User: The target is an enoyl-CoA hydratase-related protein from Alphaproteobacteria.

Target sequence: MLLRAAELRFSRPGGGPVGIAADDARFGLPEVRRGLIASAGGLYRLPRIVPRVVAMEMITTGRPINAAEALGFGLVNRVVPSHDVLAEAMKLAREVRANAPLAVRESVRIARIASGFDDAVLRSDAEQSQSSLQQTSDYMEGAVAFLEKRAPRWHGR

Starting minibinder: SDEALEELANIILDATIELGLFDDDFLDRAEEMDPDEFRDAVEEIFDEYGDDADEFREEFREAVNR

Predicted structure:
């Protein structure tokens, strides 16, 4: 049994479990079965995503959940047949790319740290990010494209 | 293989979100690429982006080798 991927998805900085799963996918933290722990991030990220009792059961037993369970617990966004996974991921990537890439990255950065800071700190961070984004060429492009009633062309600067 | 494809798909999605990679021109071309051409194009984009893509590039290579 191949145990995917919760640890892998938790190890990246912006790698919250935004994800598309094949309908035969399995998710687990099996390290206790080998006398070890999930040291790459799963132990503290999994309980932030799924109900605590679900996370604790997965951690203590090493037992996987299936794709339908992962979807139901909010560990993944979509479940599709295996042959559709790449196409579905590219469809979602295209929706993301329709937005200004710097604004997307700053939004994700702030959302990812939200549980670690109080609102006053997060508000100050967000206001600074907003001010910096207003100095970008993409900010001007967004306004011009809106006035010209066309799709904006984002360049990430 | 199916697991590798899922992993590749999610790496591309995460890199799009986090680094702004894989613009619409790439996404349009990718629909017509064979698997080898697709792999080479993705690796080139990661290599051109530089050190900030290192983690994504390594994960992509590991997934491809499965």
């Amino acid at each position: 049994m191949l145990l995917r991927a919760a640890e892998l998805r938790f190890s990246r900085p912006g790698g919250g479990p935004v994800g598309i799963a094949a309908d035969d996918a399995r998710f687990g933290l099996p390290e206790v079965r080998r006398g070890l722990i999930a040291s790459a991030g799963g132990l503290y990220r999994l309980p932030r995503i799924v109900p605590r009792v679900v996370a604790m059961e997965m951690i203590t037993t090493g037992r996987p959940i299936n794709a339908a369970e992962a979807l139901g617990f909010g560990l993944v966004n979509r479940v599709v047949p295996s042959h559709d996974v790449l196409a579905e991921a590219m469809k979602l990537a295209r929706e993301v790319r329709a937005n200004a890439p710097l604004a997307v990255r700053e939004s994700v950065r702030i959302a990812r740290i939200a549980s670690g800071f109080d609102d006053a700190v997060l508000r100050s961070d967000a206001e600074q990010s907003q001010s910096s984004l207003q100095q970008t060429s993409d900010y001007m492009e967004g306004a011009v494209a809106f006035l010209e009633k066309r799709a904006p062309r984002w360049h990430g600067r | 293989s199916d697991e590798a494809l899922e992993e590749l798909a999610n790496i591309i999605l995460d890199a799009t979100i986090e680094l702004g990679l894989f613009d619409d021109d790439f996404l349009d071309r990718a629909e017509e690429m064979d698997p080898d051409e697709f792999r080479d194009a993705v690796e080139e984009i990661f290599d051109e982006y530089g050190d900030d893509a290192d983690e994504f590039r390594e994960e992509f290579r590991e997934a491809v080798n499965r």

Expert: All structures and binding effects here come from computation rather than measurement.

User: What do D14Y and F22D do to the binder?

Expert: The mutant is predicted to bind much more weakly. Y14 lies against target R9, R12 and V18, but gives up D14's salt bridge to R12, a possible cost. Position 22 only grazes target R97 either way. The starting design remains the baseline.

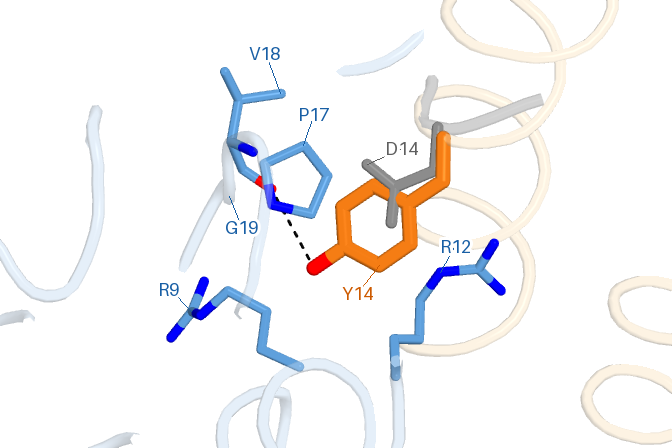
D14Y near target R9, R12 and V18, with the old side chain gray, the new one orange and target residues blue. Throughout, dashed lines are the polar contacts of just the one model drawn; the text counts only contacts that most of the models share.

User: How about T16V with E62R?

Expert: Predicted binding is essentially unchanged, so neither is kept. Valine resembles threonine in shape and meets the same target residues, A93, V96 and R97. Position 62, in helix 4, makes no lasting contact.

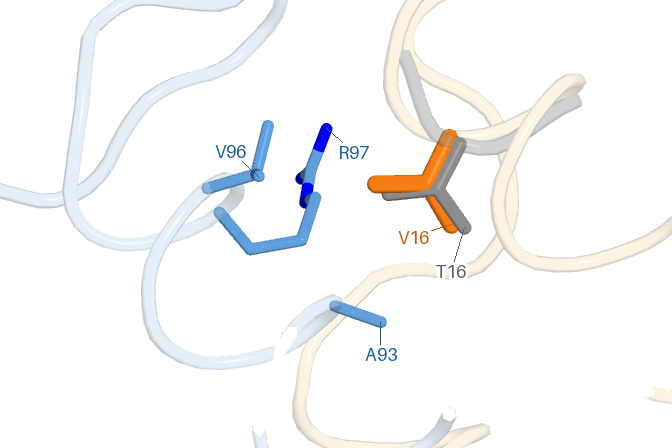
T16V beside target A93, V96 and R97.

User: And E6T, E18L and L19M?

Expert: This helix 1 trio is predicted to bind more weakly. The shorter T6 loses E6's hydrogen bond to the target's A22 backbone and its packing against A21 and V85. L18 reaches target R112 and M19's backbone bonds to R105, apparently without compensating.

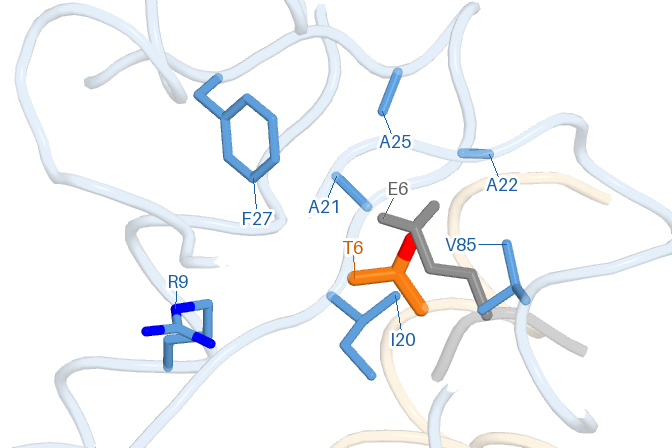
E6T near target A21, A22 and V85.

User: What happens with N10Y, I17V and L19A?

Expert: Binding is predicted to be far weaker. In the baseline, N10 hydrogen-bonds to the target's I20 backbone, I17 rests on target V96 and V108, and L19 is peripheral. The mutant cannot be placed reliably, so its contacts offer no explanation.

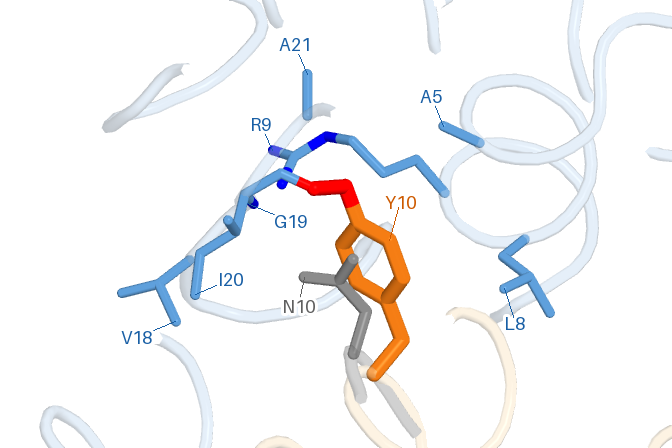
N10Y near target V18, G19 and I20.

User: What about T16I, D24E and F56W?

Expert: These give weaker predicted binding. I16 keeps threonine's partners, while E24 and W56 settle against target R97 and R12 respectively. However, binder L5, A9 and F38 lose packing on the target's V85 and L86 patch, which may outweigh those gains.

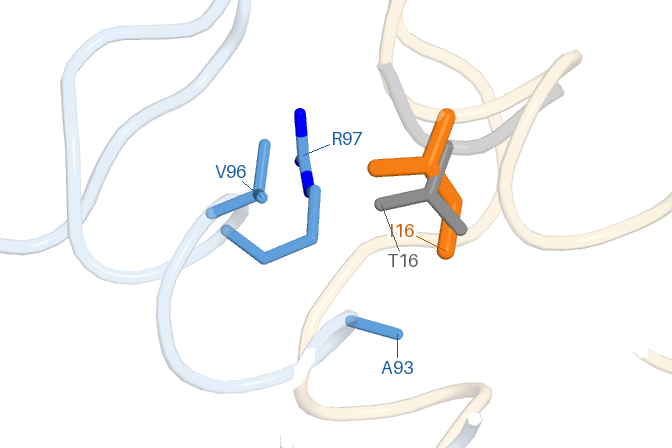
T16I beside target A93, V96 and R97.

User: Do E3I, D28E and E55K change anything?

Expert: The mutant is expected to bind about equally well, and the baseline stays. I3 keeps target R4 but loses L2, E28 drops the salt bridge to target R94, and K55 merely brushes target P13. That bridge may be dispensable.

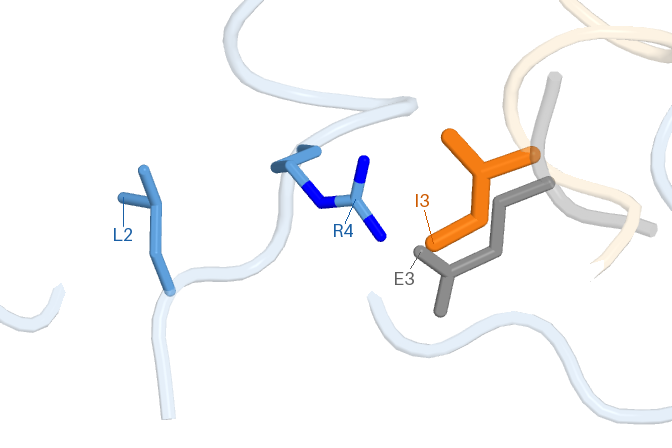
E3I beside target L2 and R4.

User: How do L5E, D28Y and E62R fare?

Expert: This mutant is predicted to bind more tightly and becomes the baseline. Y28 replaces the salt bridge with packing against target R94, plausibly because an aromatic ring suits arginine's long side chain. E5 lets go of target L86, and R62 has no stable partner. Elsewhere, binder I12 and L13 gain target M90 and A89, and binder D2 no longer sits near the like-charged target D24. No single mutation can take the credit.

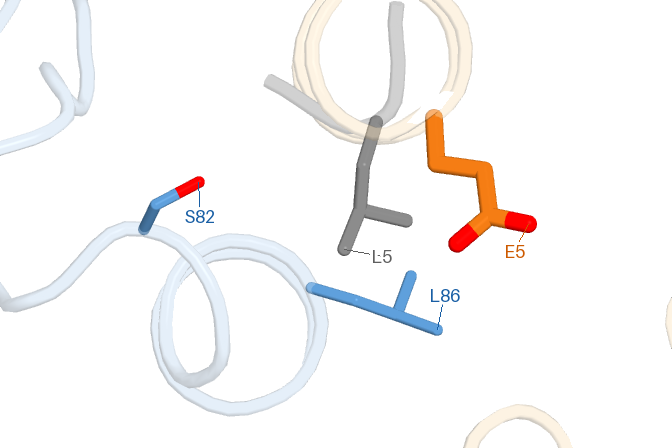
L5E near target S82 and L86.

User: What if E5L is paired with D14Y?

Expert: Predicted binding holds level, and neither is adopted. L5 only skims target L86. Y14 exchanges the salt bridge with target R12 for hydrogen bonds to the P17 and V18 backbone, while binder L13 loses some packing. Gains and losses may cancel.

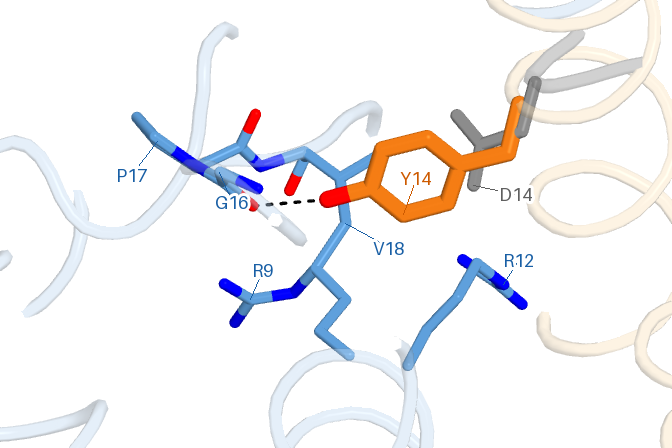
D14Y near target R9, R12, P17 and V18.

User: And D14Y with F22D on this baseline?

Expert: The pair is predicted to bind more weakly. Y14 leans on target R9, abandoning R12 and P17. New bonds to target R97, from the binder's D22 backbone and D24 side chain, seem insufficient to make up for it.

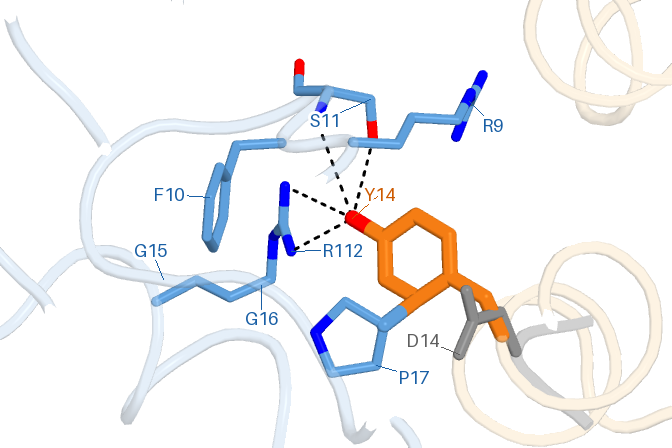
D14Y near target R9, G16 and P17.

User: Suppose D14Y, T16V and F22D come together?

Expert: Much weaker binding is predicted. Tyrosine removes the charge that pairs with target R12, and the other mutations fall near target R97, but no dependable bound arrangement emerges to show new contacts.

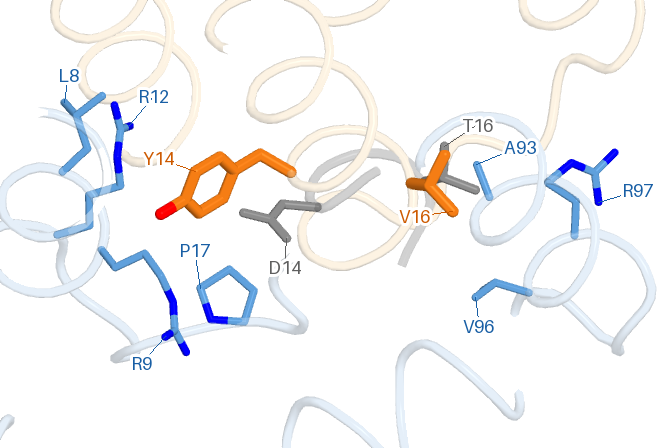
D14Y and T16V near target R12, P17, A93 and R97.

User: What of D14Y and T16V with Y28D?

Expert: That mutant is predicted to bind more weakly. V16 adds target V96, D28 restores its bridge to target R94, and Y14 bonds to the target's V18 backbone instead of pairing with R12. Binder I12 and L13 lose hydrophobic contacts, which could contribute.

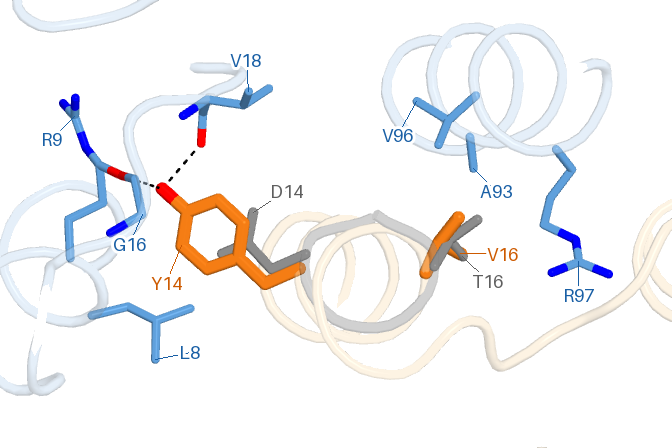
D14Y and T16V near target R9, V18, A93 and V96.

User: How about D14E, T16M and F22D?

Expert: The prediction is weaker binding. E14 bonds to the target's G16 backbone rather than R12. M16 hardly reaches target A93, where threonine sits against both A93 and R97, suggesting that a long side chain fits poorly.

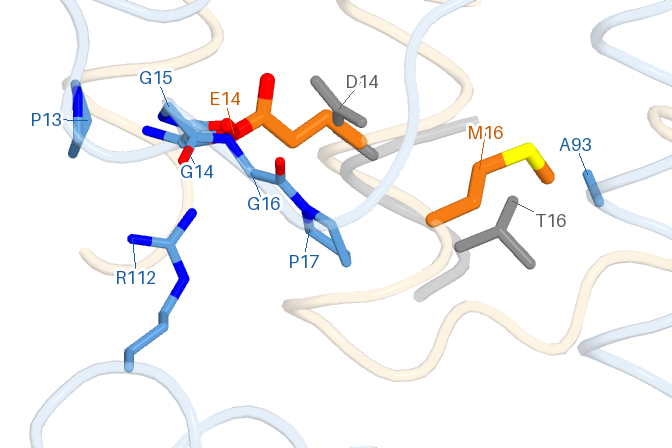
D14E and T16M near target G16, P17 and A93.

User: And E18I, F22Q and L27I?

Expert: This combination is predicted to bind far more weakly. It removes E18's salt bridge to target R112 and reshapes L27, which nestles among target M90, A93, R94 and R97. Position 22 starts with little contact. The mutant's placement is too uncertain to identify a cause.

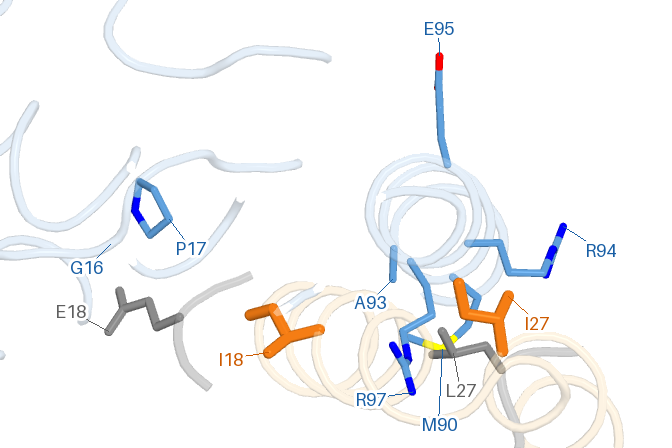
E18I and L27I, overlaid on the baseline's pose, near target P17, M90, A93 and R94.

User: What do A4E, T16V and F22D do?

Expert: Tighter binding is predicted, and all three join the baseline. V16 adds target V96 to A93 and R97, a sensible setting for a nonpolar group. E4 has no persistent contact and D22 only grazes target R97, though binder D24 gains a salt bridge there and R62 bonds to target S11. The same mutant with D14Y in place of A4E fares far worse, so keeping D14, gaining E4, or both appear to matter.

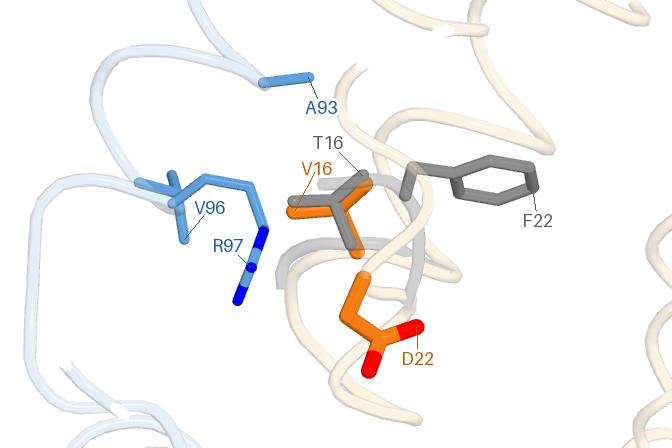
T16V and F22D near target A93, V96 and R97.

User: What about D14E with A63V?

Expert: The mutant is predicted to bind more tightly, so both carry forward. Here E14 preserves the salt bridge to target R12. V63 reaches target L8, which alanine does not hold. That added hydrophobic contact may help, although neither mutation is tested alone.

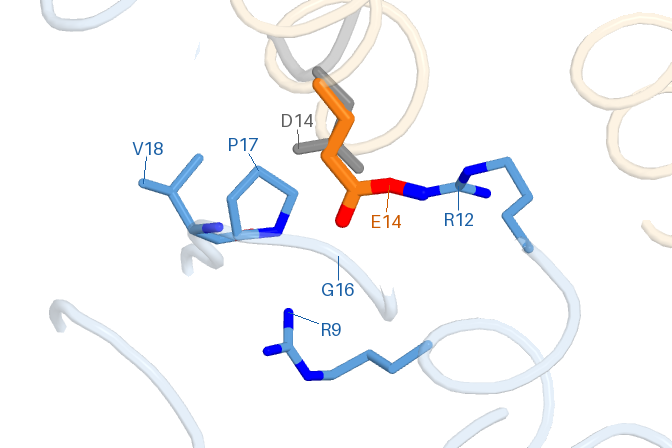
D14E near target R9, R12 and P17.

User: How do E6R and F38L compare?

Expert: Predicted binding weakens. R6 still touches target S82 and V85, but loses glutamate's hydrogen bond to S82 and salt bridge to R4. L38 retains the contact with target L86, making the charge reversal the likelier cause.

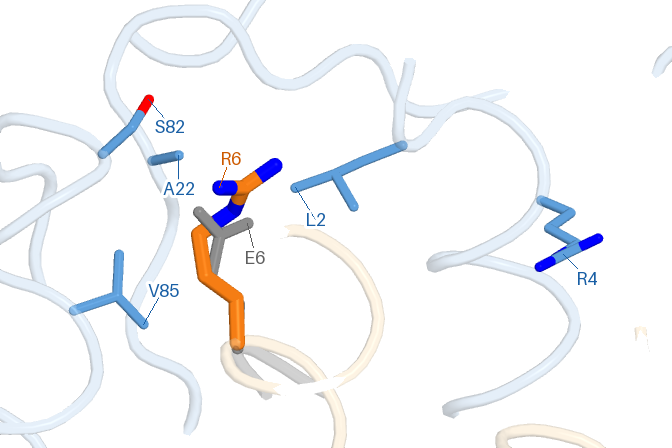
E6R near target R4, S82 and V85.

User: And E18M with A30P?

Expert: This one is predicted to bind much more weakly. Binder E18 is only loosely engaged in this baseline, whereas A30 rests against target M90. Proline could distort helix 2, but there is no trustworthy model of the complex to confirm it.

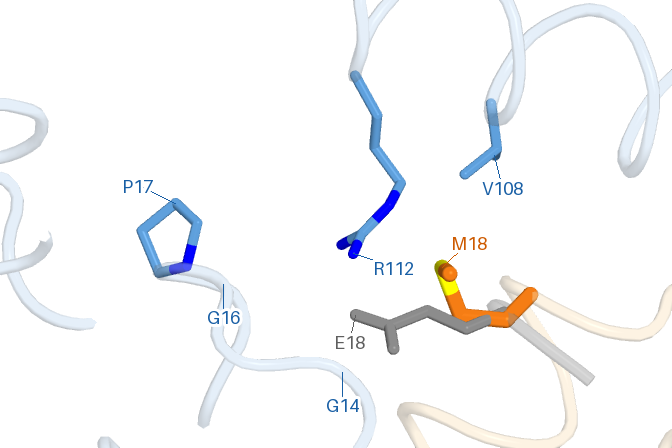
E18M near target G14, G16 and R112.

User: Which design is best overall?

Expert: The one carrying A4E, L5E, D14E, T16V, F22D, D28Y, E62R and A63V. It is predicted to bind much more tightly than the start, with a confidently modelled interface.

Its sequence: SDEEEEELANIILEAVIELGLDDDDFLYRAEEMDPDEFRDAVEEIFDEYGDDADEFREEFRRVVNR

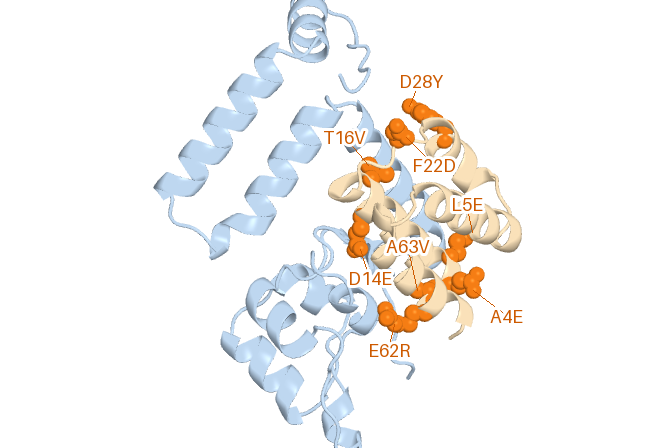
The whole final complex, with the target pale blue, the binder pale orange and side chains that differ from the start as orange spheres.

User: What does this target want from a binder?

Expert: The predictions favor a nonpolar face on helix 1, where binder A9, I12, L13, V16 and I17 cover a patch that includes target V18, I20, L86, M90, A93 and V96. Binder L27, A30 and F38 extend that face, Y28 lies against target R94, and V63 meets target L8.

Around this core, they favor acids facing the target's arginines: binder E6 with R4, E14 with R12, D24 with R97 and E31 with R94. Binder N10 supplies a hydrogen bond to the target's I20 backbone.

They argue against threonine or arginine at binder position 6, tyrosine at 10, side chains larger than valine at 16 and proline at 30. Tyrosine at 14 never accompanies a gain, and every mutant with a nonpolar residue at 18 fares worse. Because the mutations always come in groups, each of these preferences remains an inference.